Target, L-rhamnose mutarotase: MWEWPRVSKSIAQVLDLQNDPEIIAKYEEYHRNVWPEVIDALKGIGIERMEIFRIGNHLFMYCTVPDNFDPRLDFQSYTSSKRAEEWNDLMSTFQQKVPEAEESDWWTPMSLAFDSKWFE

Starting nanobody, numbered sequentially: EVQLLESGGGEVQPGGSLRLSCAASGFNFSYALMSWYRQAPGKQREWVSEIDPNRPPKYAESVKGRFTISRDNAKNTLYLQMSSLRAEDTAVYYCAKISPGIYAESILHWGQGTLVTVKP

Predicted structure:
Amino acid sequence: MWEWPRVSKSIAQVLDLQNDPEIIAKYEEYHRNVWPEVIDALKGIGIERMEIFRIGNHLFMYCTVPDNFDPRLDFQSYTSSKRAEEWNDLMSTFQQKVPEAEESDWWTPMSLAFDSKWFE
Amino acid sequence: EVQLLESGGGEVQPGGSLRLSCAASGFNFSYALMSWYRQAPGKQREWVSEIDPNRPPKYAESVKGRFTISRDNAKNTLYLQMSSLRAEDTAVYYCAKISPGIYAESILHWGQGTLVTVKP
């Protein structure tokens, strides 16, 4: 029996940390032992993988999601857990918006500028 | 569930003072990004002041030097001390909790509001 392969897409976002070495160190320490409810919430909305990279006080989040994932709807479902919402509140005490953020945004979504697959 | 209940509104003369309170429940108040908004009759709701655990309070230009936001984490209560009140400060004042997401937009949770009237 032949099965259709999964098709995935990527979502990229940026956010800053407050530019204080102690705050940055605490942020990273929390992410080495993330609350289980956060992981459960990410899996529950269908995120296949989430990575957060840092240089200085700048964060880059890269997610792999199913091709039918709608970021504006499906990320909103994330907050079904009180502990996951509490985690977001706690993380926000370390974070700050990038200058490019819209007034109502926290994480700032990025546009896809280049994909080598366009030329295959 | 996020619950916010404002109190302390009333009538006051120009130049007078009032202290607004916002009782909060349903979330970890000590992590929360809290703010005050106001809405005058016929106008859009406008941001007044904001406080978070790690940063100095912020104020709209129209209220700087006259209003002071503060929080009491032991009582889960947000305050707005208003002084040197003017007719243009007449509005319904709303307490708000900002709930950052993990994709773009934050969600704001609102109280019912408390009316402040500055009489001529």

All structures and mutation effects were inferred from computational predictions rather than measured.

## Candidate 1: S106T

S106T, within the binder's CDR3 loop, was predicted to disfavor binding. Both residues made the same backbone hydrogen bond with target S104, so the contacts did not explain the decline. The starting sequence remained the working design.

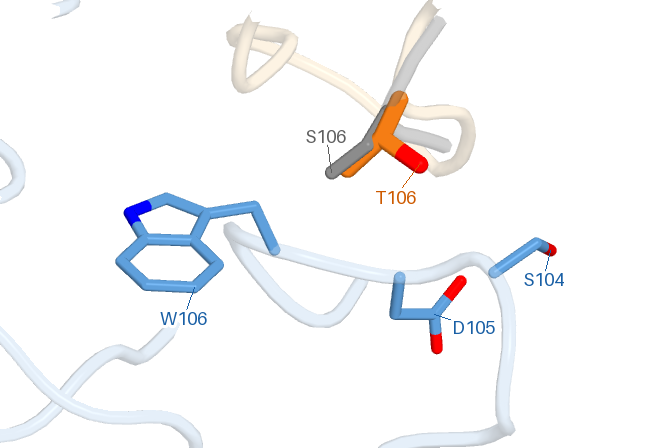
S106T beside target S104, D105 and W106, with the old side chain gray, the new one orange and target residues blue. Here and below, any dashes link polar atoms that lie close in one sampled model; the discussion ignores those that don't recur across predictions.

## Candidate 2: I98V, S99I, I102M

In CDR3, I98V, S99I and I102M together were predicted to strengthen binding. Binder position 98 still only grazed target D89, while position 99 traded a hydrogen bond to target E85 for packing against T79 and E85. Methionine retained isoleucine's backbone bond to target Q13 and its packing against F75 and Y78.

Elsewhere, binder G101 and S106 gained hydrogen bonds to the backbones of target W107 and S104, respectively, and binder I107 met target Q76. The loop may have seated better, though no single mutation could be credited. All three entered the working design.

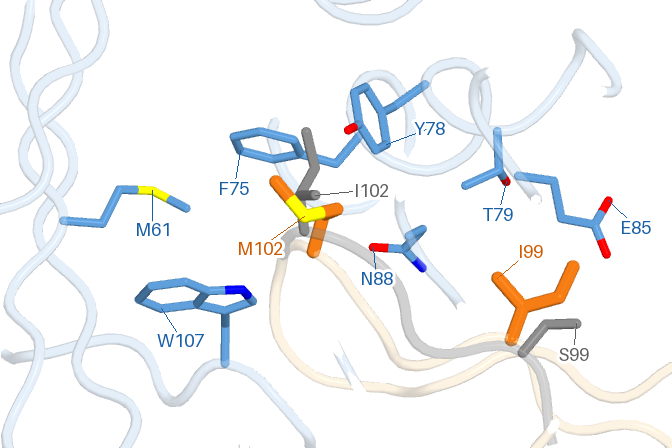
I102M and S99I among target F75, Y78, T79 and E85.

## Candidate 3: R55N

R55N in CDR2 was modelled as unfavorable. A hydrogen bond to the backbone of target Q95 gave way to one with Q18. Binder Y31, L33 and W47 gained packing, but binder N28 lost contact with target E86, suggesting that the shorter side chain shifted the fit. Arginine stayed.

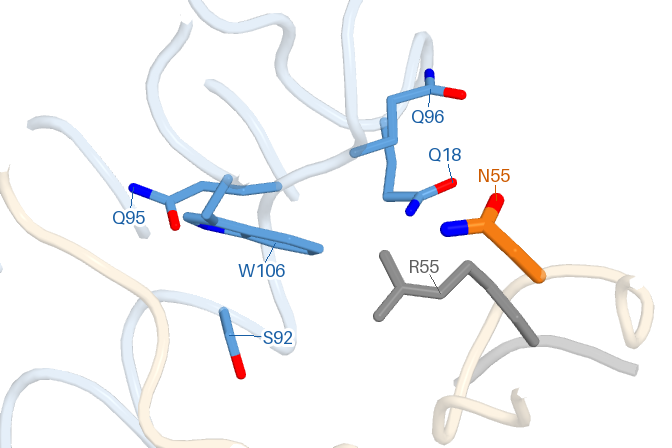
R55N near target Q18, Q95 and Q96.

## Candidate 4: N28V

N28V, within CDR1, favored binding in the prediction. Asparagine had both hydrogen-bonded to and packed against target E86, whereas valine only packed. The bond may have been worth little, as often happens when water competes for the same groups. N28V joined the working design.

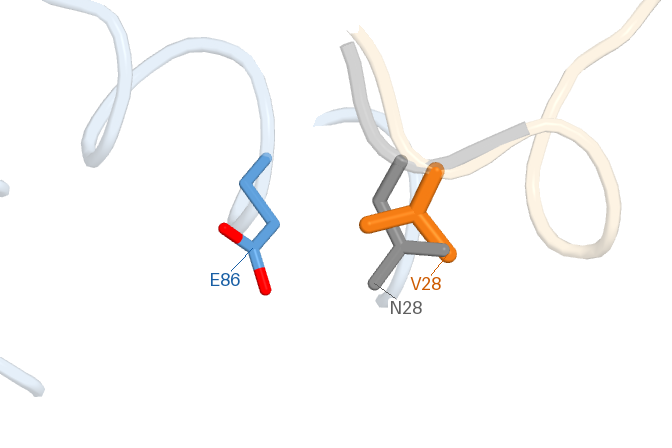
N28V beside target E86.

## Candidate 5: S106I

In the computational screen, S106I was predicted to weaken binding. Isoleucine kept the backbone bond with target S104, but replaced serine's additional hydrogen bond with packing. Binder A104 lost its backbone bonds with target W106 and W107. The branched side chain may have strained the loop, and serine was kept.

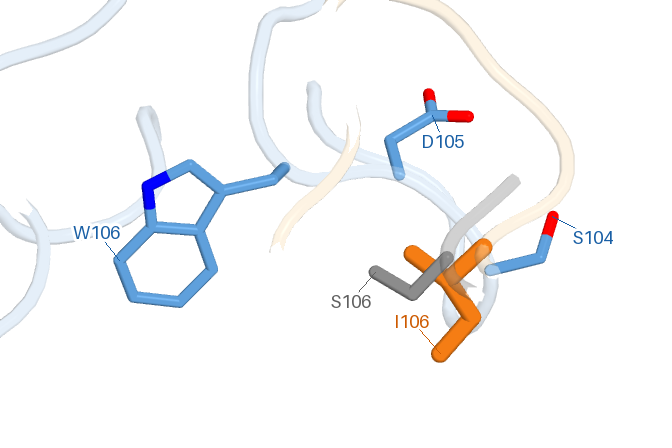
S106I beside target S104, D105 and W106.

## Candidate 6: G101R

For G101R in CDR3, the prediction was strongly unfavorable. Glycine's backbone bond with target W107 disappeared, and arginine lay against target Q76. Despite new packing by binder M102 and E105, binder I99 lost target T79 and E85, and binder A104 lost its bond with target W106. A long, charged side chain probably did not fit here, and glycine stayed.

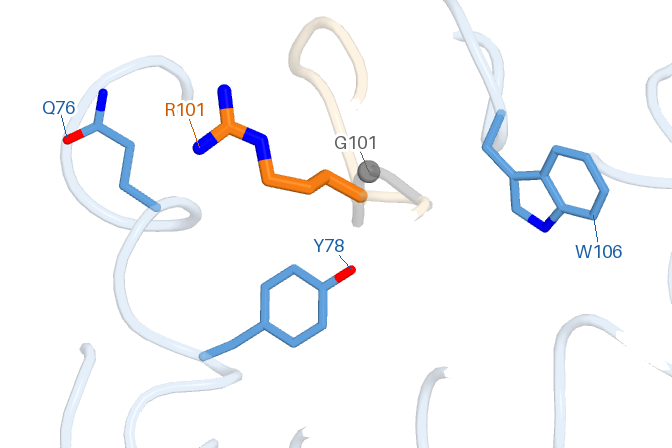
G101R among target Q76, Y78 and W106.

## Candidate 7: G101A

G101A had a roughly neutral influence on predicted binding. Alanine preserved the backbone bond with target W107. Binder M102 and E105 gained packing on target M61 and S104, respectively, while binder A104 lost its contacts with target W106, W107 and P109. A methyl group seemed tolerable, but the working design was unchanged.

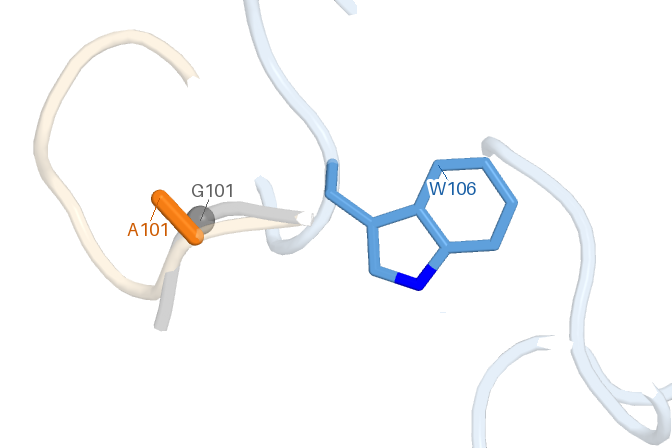
G101A beside target W106.

## Candidate 8: P100N

P100N in CDR3 was predicted to weaken binding. Asparagine retained the backbone bond to target N88 and the packing on W106, and hydrogen-bonded to target S92 where proline had packed. Proline's rigid, nonpolar ring may have been worth more than the added bond, and it was retained.

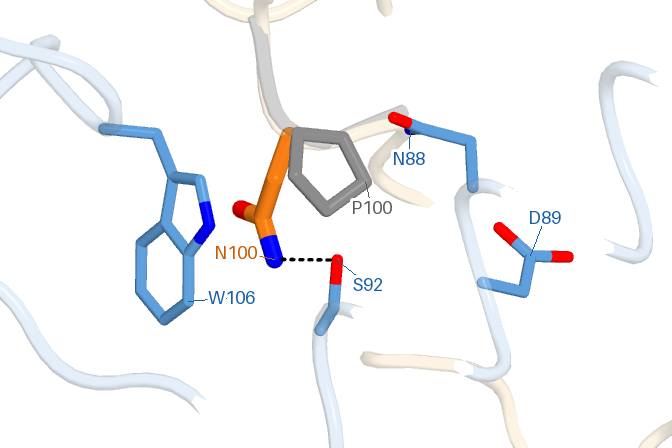
P100N among target N88, D89, S92 and W106.

## Candidate 9: Y31K

Y31K in CDR1 was computed to be highly unfavorable. Tyrosine had rested against target E86, D89 and L90, but the variant could not be placed reliably, leaving its contacts unknown. Although lysine might seem suited to two acidic neighbors, the broad aromatic ring probably mattered more. Tyrosine stayed.

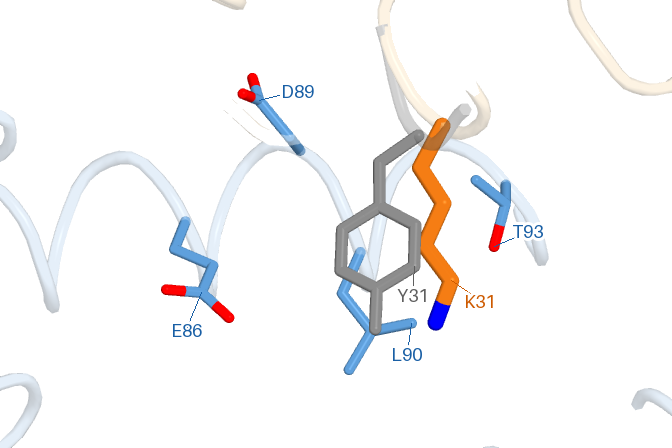
Y31K laid onto the earlier design's pose, near target E86, D89, L90 and T93.

## Candidate 10: G101L

G101L within the binding loop was predicted to disfavor binding. The backbone bond with target W107 survived, and binder M102 gained packing on target L42, M61 and W107, but binder A104 lost both backbone bonds. Leucine fell between alanine and arginine, consistent with a penalty that grew with side-chain length. It was not adopted.

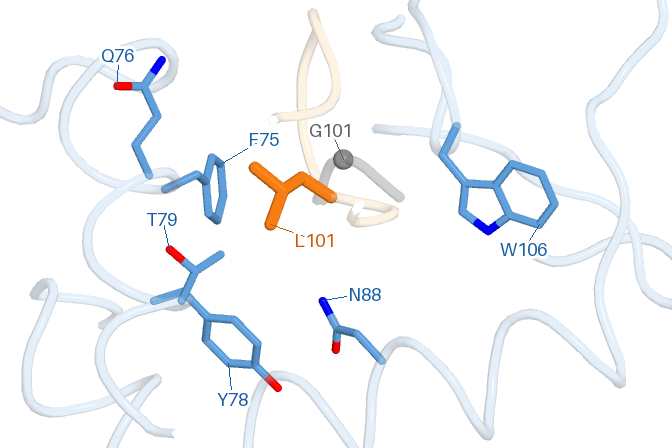
G101L among target F75, Q76, Y78, T79, N88 and W106.

## Candidate 11: S106P

S106P was predicted to leave binding about unchanged. Proline, lacking both a backbone NH and a hydroxyl, replaced the two hydrogen bonds to target S104 with packing. Binder A104 lost its backbone bonds and binder P100 left target S92, perhaps offset by new packing on target T93, W107 and R72. Serine stayed, though its bonds appeared dispensable.

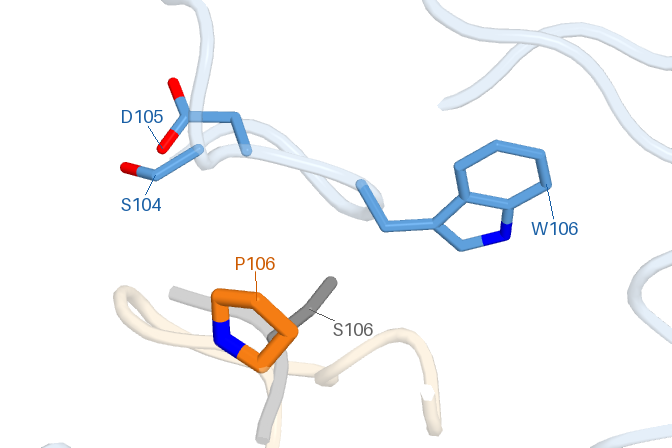
S106P beside target S104, D105 and W106.

## Candidate 12: V28H, Y31V, A104S

For V28H and Y31V in CDR1 with A104S in CDR3, the prediction was strongly unfavorable. The original residues had covered target E86, D89, L90 and P109 and bonded with target W106 and W107, but the variant gave no trustworthy arrangement to compare. Losing tyrosine was a plausible cause, given Y31K, though the effects could not be separated. None was kept.

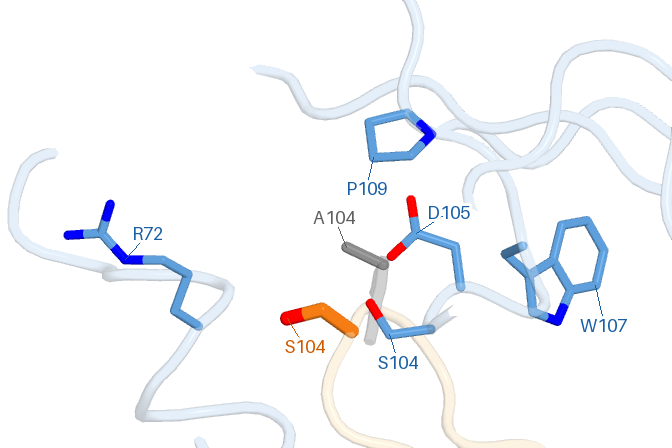
A104S among target R72, S104, D105, W107 and P109.

## Candidate 13: I107L

I107L, within CDR3, was predicted to favor binding. Both isomers packed against target Q76, so the contacts offered no explanation. Moving the branch point away from the backbone may have eased the fit. I107L entered the working design.

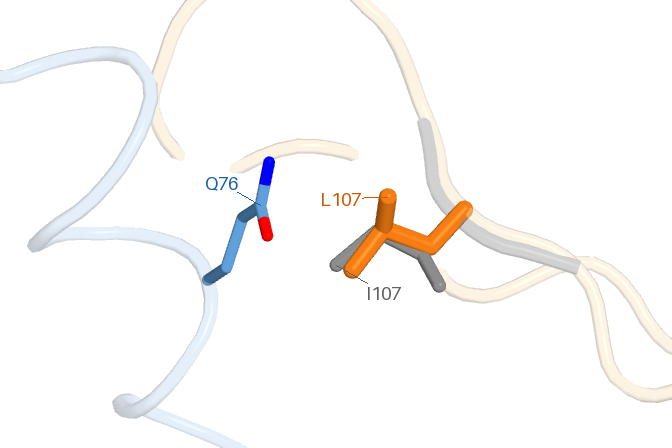
I107L beside target Q76.

## Candidate 14: P100N

On the updated working design, P100N was predicted to weaken binding. Packing on target S92 again became a hydrogen bond. This time binder M102 gained target W107, while binder L33 lost target W106 and binder A104 lost both backbone bonds. The repeat supported a preference for proline, which stayed.

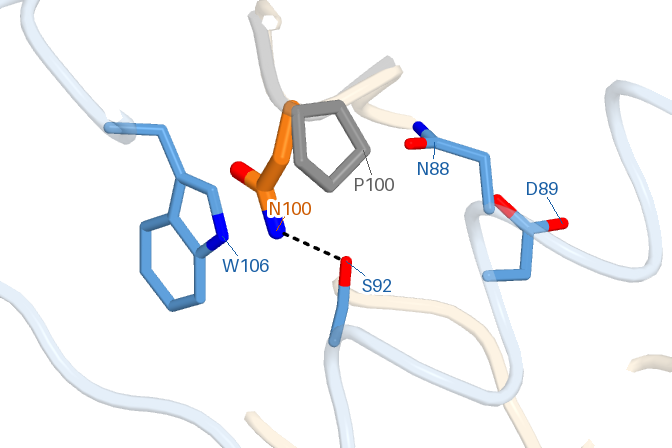
P100N near target N88, D89, S92 and W106.

## Candidate 15: Y31W, N54Y, G101L

Y31W, N54Y and G101L, one in each CDR, were modelled as highly unfavorable together. Tryptophan kept target D89 and L90 but exchanged E86 for T93. Tyrosine at binder position 54 packed on target T93 instead of bonding to its backbone. Leucine traded the backbone bond with target W107 for packing on Y78, and binder A104 again lost its bonds.

G101L had been detrimental alone and probably contributed, but each mutation's share was unresolved. All three were discarded.

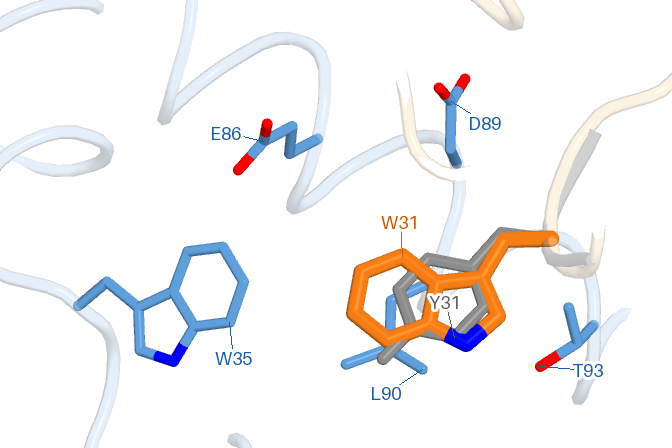
Y31W among target W35, E86, D89, L90 and T93.

## Candidate 16: S106V

S106V disfavored binding in the prediction. Valine kept the backbone bond with target S104 and packed on target S104 and W106, but serine's additional bond vanished, as did the bonds from binder G101 and A104 to target W107. Valine, threonine and isoleucine all branch next to the backbone, suggesting that this shape suited the position poorly. Serine stayed.

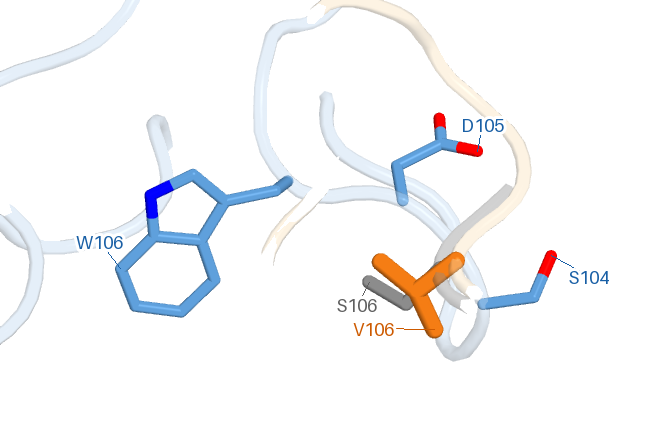
S106V beside target S104, D105 and W106.

## Final design

The best design carried N28V, I98V, S99I, I102M and I107L. It was predicted to bind far better than the start, with a confidently modelled interface.

Final sequence: EVQLLESGGGEVQPGGSLRLSCAASGFVFSYALMSWYRQAPGKQREWVSEIDPNRPPKYAESVKGRFTISRDNAKNTLYLQMSSLRAEDTAVYYCAKVIPGMYAESLLHWGQGTLVTVKP

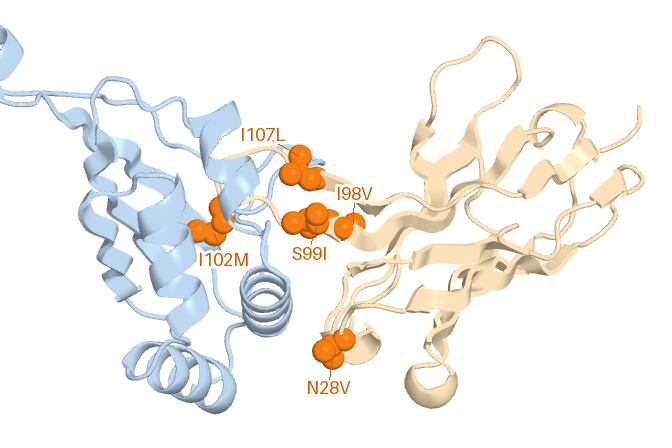
The final complex, with the target pale blue, the binder pale orange and side chains that differ from the start as orange spheres.

The predictions favored an interface carried mainly by CDR3. Binder I99, M102 and L107 supplied nonpolar packing around target F75, Q76, Y78, T79 and E85, while binder G101, A104 and S106 paired with the backbone of target S104, W106 and W107. Binder Y103 packed broadly and binder K97 formed salt bridges with target E85 and D89, although neither was varied.

Within that loop, the predictions favored proline at 100, glycine or alanine at 101, and serine or proline at 106. Elsewhere on the binder, they favored valine at 28, tyrosine at 31 and arginine at 55. They argued against bulk at 101, β-branched side chains at 106 and replacing Y31, and an added hydrogen bond or contact was no guarantee of better predicted binding.